# Designing a minibinder for the PB1 domain of pea IAA4

A lysine reaches out from a strand of our target, offering a partner both a positive tip and a long hydrocarbon stem. Around it lie more basic residues, a phenylalanine, and a loop bearing proline, tyrosine and leucine. This surface belongs to the PB1 domain of auxin-induced protein IAA4 from Pisum sativum.

Target sequence: GIFVKVSMDGAPYLRKIDLRVYGGYSELLKALETMFKLTIGEYSEREGYKGSEYAPTYEDKDGDWMLVGDVPWDMFVTSCKRLRIMKG

Starting minibinder, 92 residues: SPEEAALRKEMLERILAILEKAAKTASAPVKKDLNELIKGVKEGGLTPEQVQKSLHEEEDDFPEVAEEVNKVIMAVQAEFEAYEEKVEALNQ

Computed backbone of the complex, before any changes:
């Protein structure tokens, strides 16, 4: 598997997930909503996560922080180092 | 609430049992670190979150034991999830 660590702003705990378990962003986002008991919604190319209390972000292999959903899924899986659910 | 505090204490006791079981069969460097965590929990100086943080730091800092430490991390994570489920049930 491909294990990445997931944090959420304001949460006292960290989680590890296996990205290979998910078939795409919809499954990942739903899992994060269940895991952290919050509502995230869906990524929009034009608006990102506007209107959501939380925005899922990730650090890519170059150290840049990006929005989850900004690239095709297979590129995301190979470049994601860790996830951060930002309040936002 | 006293009920939530009791559930949190049970979670810490279950985490302690996980650490003690893992320490029995761990490699020497991991056993040393697990024993320090066990001591910290028993002396009342460590929270479940501090235990989790320390395990994640060990995994990140020492790749040679990361797979071994990951097994403990996942067992501890399951206890956090179980605790949160029980707290949620109290509020229904």
């Amino acid at each position: 598997g491909i294990f990445v660590k997931v944090s959420m702003d304001g949460a006292p705990y960290l989680r590890k997930i296996d990205l290979r378990v998910y078939g795409g962003y919809s499954e990942l986002l739903k899992a994060l909503e269940t895991m952290f008991k919050l509502t995230i919604g869906e990524y929009s190319e034009r608006e990102g996560y506007k209107g959501s209390e939380y925005a899922p972000t990730y650090e890519d292999k170059d150290g840049d922080w990006m929005l989850v959903g900004d690239v095709p899924w297979d590129m995301f899986v190979t470049s994601c180092k860790r996830l951060r659910i930002m309040k936002g | 609430s006293p009920e939530e505090a009791a559930l949190r204490k049970e979670m810490l006791e279950r985490i302690l049992a996980i650490l003690e079981k893992a320490a029995k069969t761990a490699s020497a460097p991991v056993k040393k670190d697990l024993n320090e965590l066990i001591k910290g929990v028993k002396e009342g100086g460590l929270t479940p979150e501090q235990v989790q943080k320390s395990l994640h730091e060990e995994e990140d800092d020492f790749p040679e034991v990361a797979e071994e430490v990951n097994k403990v991390i996942m067992a501890v994570q399951a206890e956090f999830e179980a605790y949160e489920e029980k707290v949620e049930a109290l509020n229904q």

All structures and outcomes here come from computation rather than experiment. Each step edits the parent, meaning the best binder so far, and is judged against it.

## Step 1: G45K + N70H + E85A

What happens to binding when the binder carries G45K + N70H + E85A?

Result: Binding probably improves greatly. The starting binder cannot be placed reliably on the target, but this variant can. H70, on binder helix 4, rests against target F3 and K16 and hydrogen-bonds to the lysine. Histidine suits such a spot, with a flat ring for packing and nitrogens for polar contacts.

The binder's K45, in a loop, and A85, on helix 4, make no lasting contact. That points toward N70H, though the edits are not tested separately. All three carry forward.

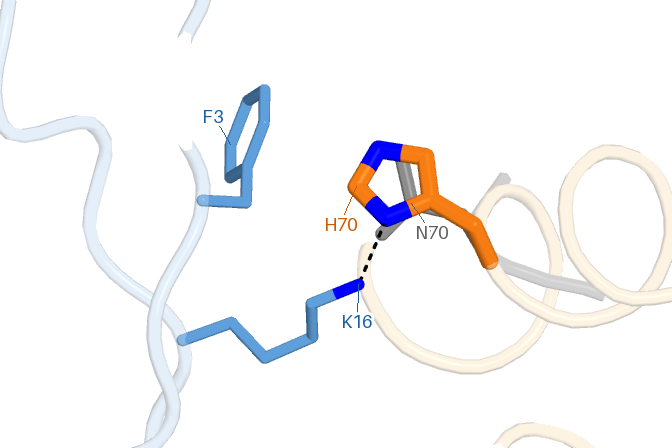
N70H beside target F3 and K16, with the old side chain gray, the new one orange and target residues blue. Only one of the repeated predictions is pictured each time, with dashes for its possible hydrogen bonds; only those that persist from model to model count as bonds in the text.

## Step 2: Q52N

What happens to binding in the Q52N variant?

Result: It likely goes up. On binder helix 3, glutamine lies against target Y13 and L14 and hydrogen-bonds to the L14 backbone. Asparagine keeps that bond and the Y13 contact while giving up the packing on L14. The shorter amide may reach the backbone with less strain. Q52N joins the parent.

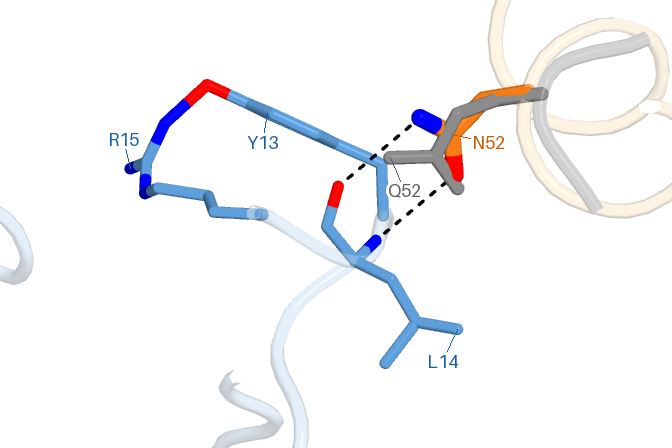
Q52N with target Y13, L14 and R15.

## Step 3: N52H

True or false: the N52H variant and the parent bind about equally?

Result: False; the variant is predicted to bind far worse. Like asparagine, histidine touches target Y13 and bonds to the L14 backbone, so the contacts do not explain the drop. Perhaps the ring fits awkwardly where a small amide sits comfortably.

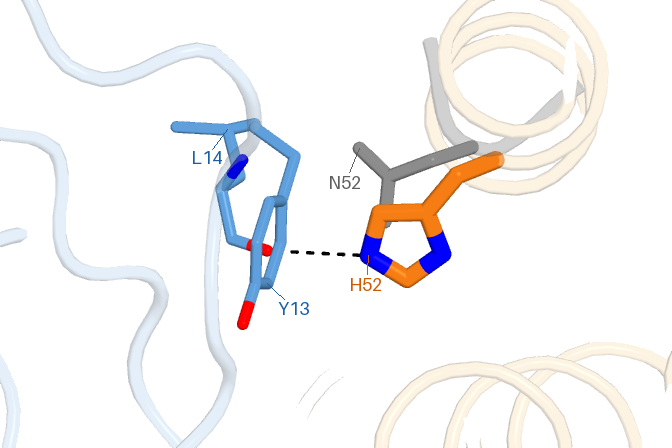
N52H with target Y13 and L14.

## Step 4: D33Q + K53I + E84D

Is D33Q + K53I + E84D an upgrade?

Result: Yes, a slight predicted upgrade. On binder helix 3, K53 has no stable partner, whereas I53 settles against target P12, Y13 and L14, a natural home for a branched hydrocarbon. On helix 4, E84D trades contacts with target Y13 and R15 for a salt bridge to K37. Position 33, on helix 2, stays out of contact.

Meanwhile, binder E49 picks up target Y13, and binder F80 moves from Y13 to R15. The gain cannot be assigned to any one edit, and all three carry forward.

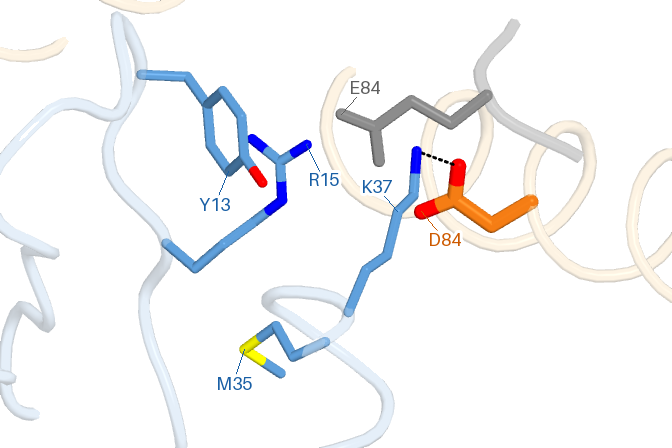
E84D with target Y13, R15, M35 and K37.

## Step 5: M74E

What happens to binding when the binder carries M74E?

Result: Binding probably deteriorates sharply. Methionine on binder helix 4 nestles against target F3 and K16, while glutamate only grazes F3. Binder H56 and I73 also lose their packing on K16. New salt bridges form farther along the helix, but apparently cannot replace this nonpolar contact.

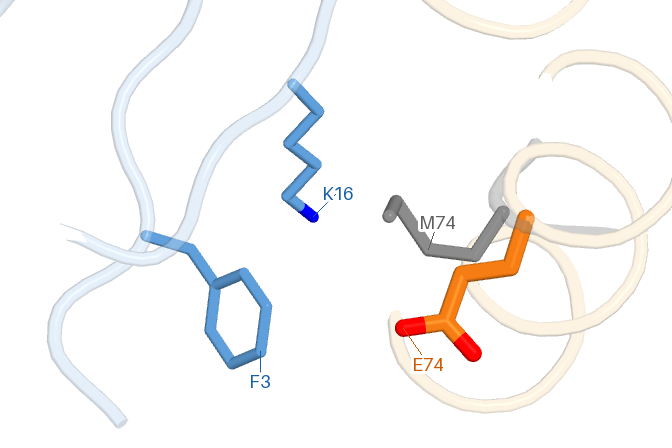
M74E with target F3 and K16.

## Step 6: H56L

What happens to binding in the H56L variant?

Result: It likely goes far down. H56, on binder helix 3, lies against target K5, L14 and K16 and hydrogen-bonds to K5. With leucine, the binder has no dependable placement. Leucine offers nonpolar bulk but neither a flat ring nor side-chain hydrogen bonding, and either could matter here.

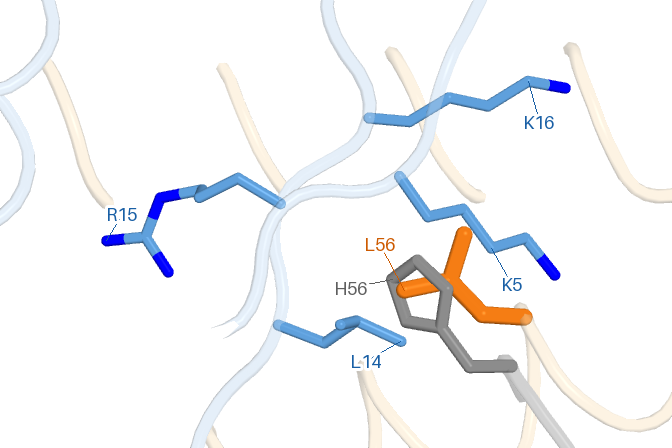
H56L with target K5, L14, R15 and K16.

## Step 7: E59D

True or false: the E59D variant and the parent bind about equally?

Result: False; expect much weaker binding. From binder helix 3, glutamate forms salt bridges with target K5 and K16, but aspartate reaches only K16. Binder H56 loses its backbone hydrogen bond with K5, and binder E49 and I53 slip off target Y13. Since the charge is unchanged, reach seems to be the issue.

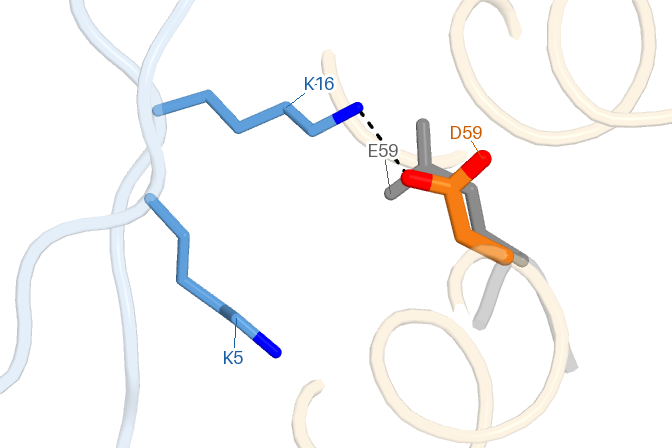
E59D with target K5 and K16.

## Step 8: H56F + D60E + Q77M

Is H56F + D60E + Q77M an upgrade?

Result: No, a large predicted downgrade. Binder F56 covers target K5 and L14 through K16, but lacks histidine's hydrogen bonds. On helix 4, M77 touches target R15 and K16 without glutamine's bond to the K16 backbone. D60E, on helix 3, preserves the salt bridge to target K5, while binder I53 leaves the target loop. Trading hydrogen bonds for packing is a plausible cause.

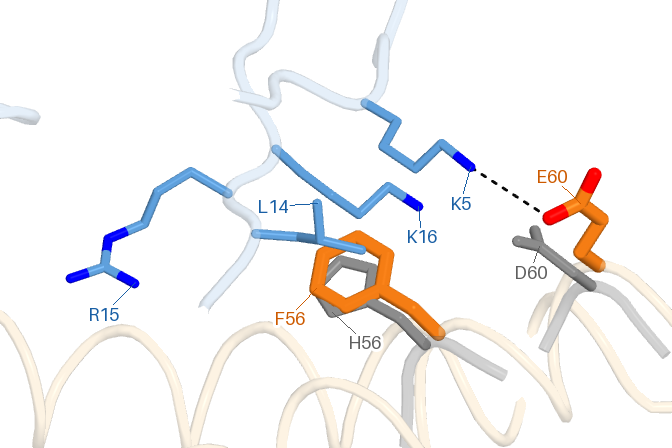
H56F + D60E with target K5, L14, R15 and K16.

## Step 9: H56F + E59D + H70D

What happens to binding when the binder carries H56F + E59D + H70D?

Result: Binding probably deteriorates. The edits at 56 and 59 again remove polar links to target K5. Binder D70 gains a salt bridge to target K16 but gives up F3, and binder I73 and M74 lose touch with K16. The drop is smaller than for E59D alone, so the new bridge may compensate in part.

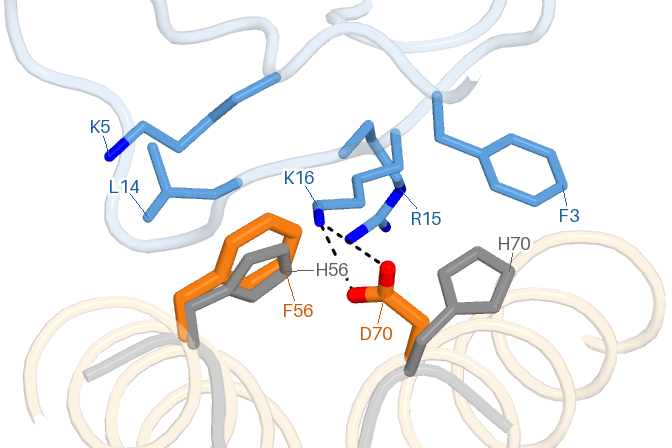
H56F + H70D with target F3, K5, L14, R15 and K16.

## Step 10: H56K + I73Y + D84E

What happens to binding in the H56K + I73Y + D84E variant?

Result: It likely falls steeply, and no convincing complex emerges. H56K puts a positive charge where histidine meets target K5 and K16, inviting repulsion. I73Y enlarges a helix 4 residue that leans on K16, and D84E lengthens the acid paired with target K37. Any of them could contribute.

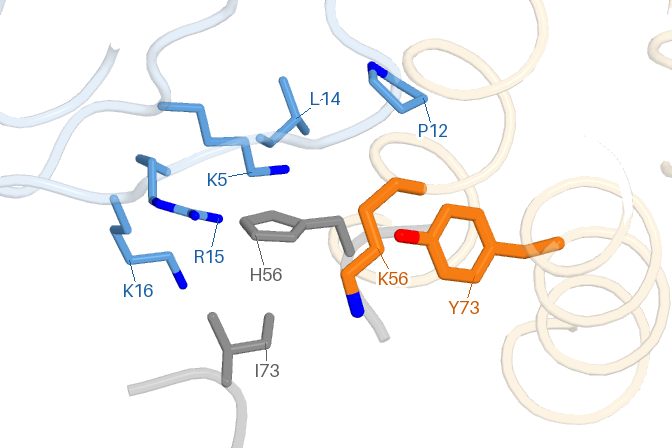
H56K + I73Y with target K5, P12, L14, R15 and K16.

## Step 11: N52Q

True or false: the N52Q variant and the parent bind about equally?

Result: False; modelled binding is worse. The restored glutamine keeps the bond to the target L14 backbone and adds packing on Y13 and L14, but neighbouring binder I53 loses target P12. As in step 2, the shorter amide wins even though it touches less of the target.

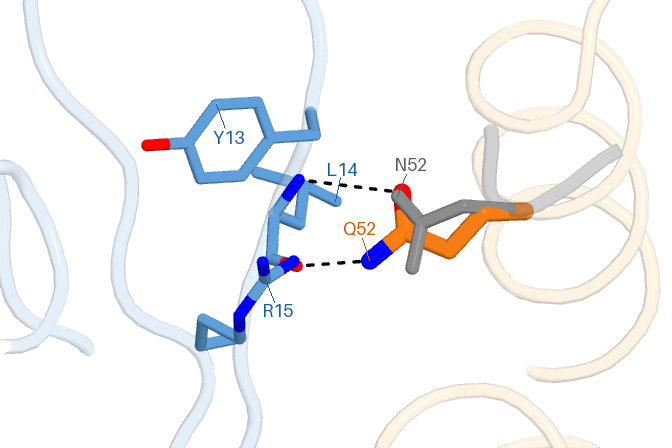
N52Q with target Y13, L14 and R15.

## Step 12: I53E + H56Y + D60E

Is I53E + H56Y + D60E an upgrade?

Result: No, a major downgrade in predicted binding. Binder E53 retains only L14 of the target loop, whose nonpolar surface is a poor match for an acid. Binder Y56 hydrogen-bonds to the backbone of target R15 and K16 instead of to K5. Binder E60 holds its salt bridge to K5, but E59 lets that lysine go. A looser grip on both the loop and K5 may explain the loss.

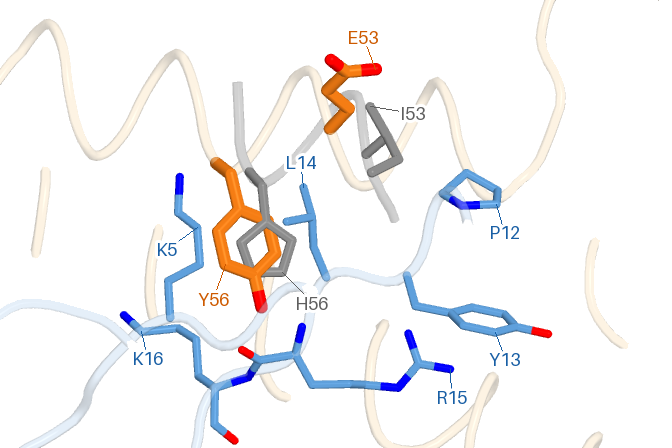
H56Y + I53E with target K5, P12, Y13, L14, R15 and K16.

## Step 13: M74D

What happens to binding when the binder carries M74D?

Result: Binding probably deteriorates badly. With aspartate replacing the methionine that covers target F3 and K16, the binder's placement becomes uncertain. Together with step 5, this suggests that position 74 needs nonpolar packing more than a negative charge, despite the lysine next door.

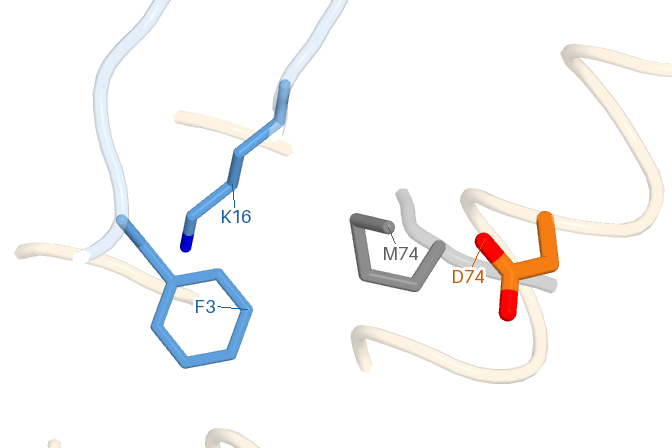
M74D with target F3 and K16.

## Step 14: H70Y + Q77E + F80D

What happens to binding in the H70Y + Q77E + F80D variant?

Result: It likely drops a long way, leaving no trustworthy structure to inspect. All three edits lie on binder helix 4. H70Y enlarges the ring beside target F3 and K16, Q77E removes the amide that bonds to the K16 backbone, and F80D removes the ring against target R15. Their effects cannot be separated.

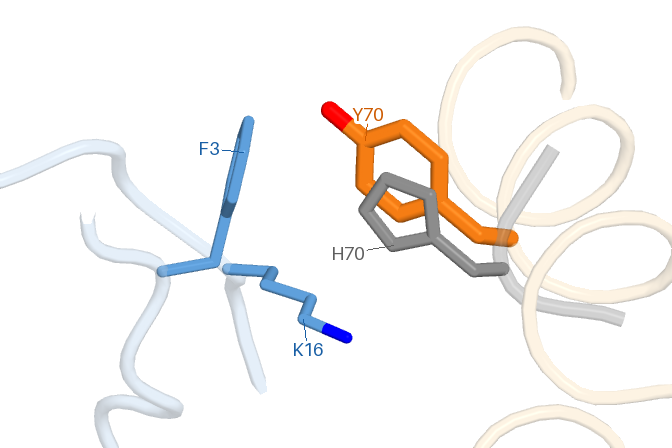
H70Y with target F3 and K16.

## Step 15: N52I + I53F + F80E

True or false: the N52I + I53F + F80E variant and the parent bind about equally?

Result: False; computed binding is far worse. Binder I52 merely brushes target L14 and R15, and its side chain cannot hydrogen-bond. Binder F53 still covers the target loop, and E80 replaces packing on target R15 with a salt bridge. Elsewhere, binder H56 and E59 lose their polar links to target K5, which hints that helix 3 has shifted.

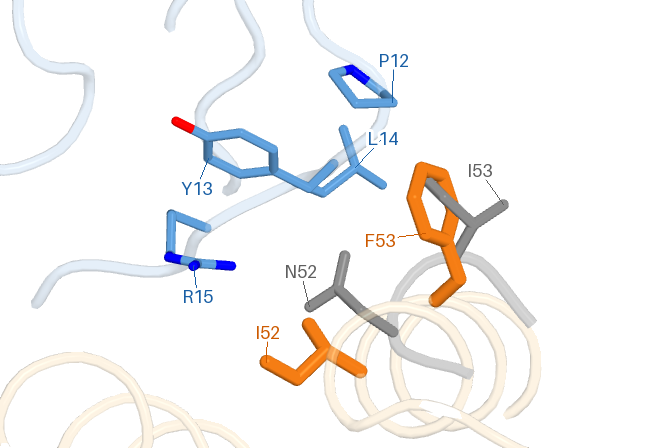
I53F + N52I with target P12, Y13, L14 and R15.

## Step 16: H70V

Is H70V an upgrade?

Result: No, a predicted downgrade. Valine still touches target K16, but loses the hydrogen bond to it and the contact with F3. On the binder's other contacting helix, H56 comes away from target K5. Histidine at 70 may therefore help seat the wider interface.

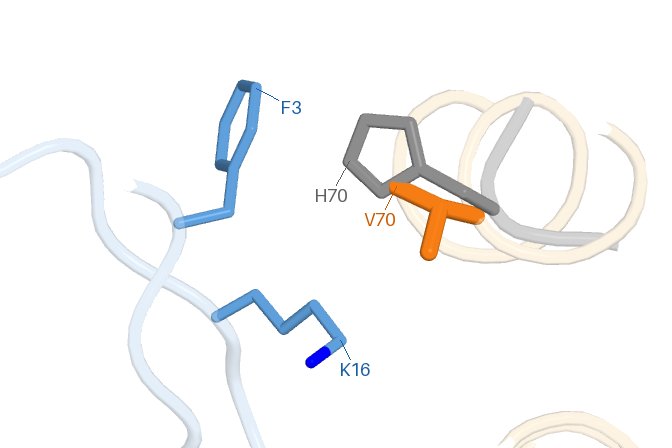
H70V with target F3 and K16.

## Step 17: N52W + I53N + Q77W

What happens to binding when the binder carries N52W + I53N + Q77W?

Result: Binding probably deteriorates severely, and the modelled arrangement is unreliable. Bulky tryptophans replace the amides that bond to the backbone of target L14 and K16, while I53N makes a nonpolar loop contact polar. Crowding and lost packing are both plausible causes.

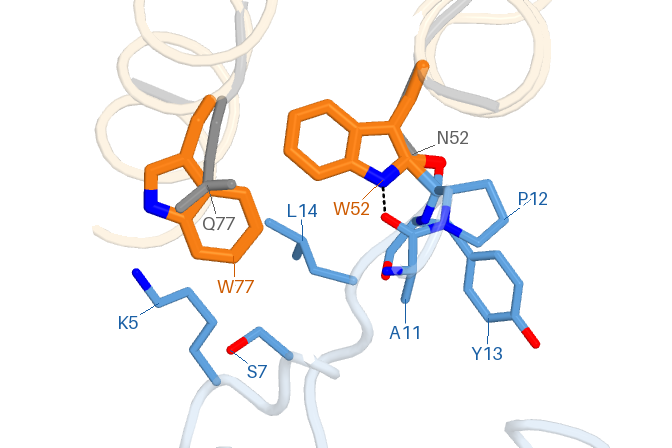
N52W + Q77W, with the old binder laid onto the new pose, beside target K5, S7, A11, P12, Y13 and L14.

## The final design

The best design is the one from step 4, carrying D33Q + G45K + Q52N + K53I + N70H + E84D + E85A. It is predicted to bind far better than the start, through a confidently modelled interface on binder helices 3 and 4.

Final sequence: SPEEAALRKEMLERILAILEKAAKTASAPVKKQLNELIKGVKEGKLTPEQVNISLHEEEDDFPEVAEEVHKVIMAVQAEFEAYDAKVEALNQ

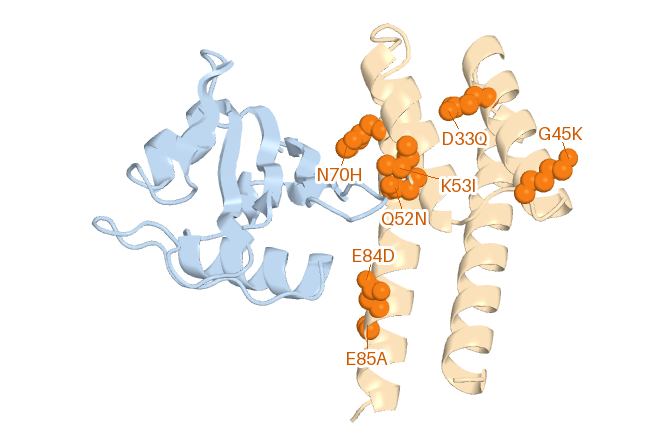
The final complex, with the target pale blue, the binder pale orange and side chains that differ from the start as orange spheres.

## What this target wants

On binder helix 3, the predictions favor a short amide, N52, against the target L14 backbone, and a nonpolar I53 on the loop from P12 to L14. Target K5 is held by the binder's hydrogen-bonding H56 and the acids E59 and D60, with E59 long enough to reach target K16 too.

On helix 4, they favor histidine at 70 and nonpolar methionine at 74 over target F3 and K16. Binder I73 adds packing on K16, Q77 bonds to its backbone, F80 rests on target R15, and D84 pairs with target K37. These last four, like binder positions 53 and 60, change only in combinations, so their preferences are less certain.

The predictions argue against acids at binder position 74, a shorter acid at 59, larger residues at 52, valine at 70, and every tested variant that replaces H56. Although the site is rich in positive charge, a new salt bridge appears to be a poor trade for well-placed packing and hydrogen bonds.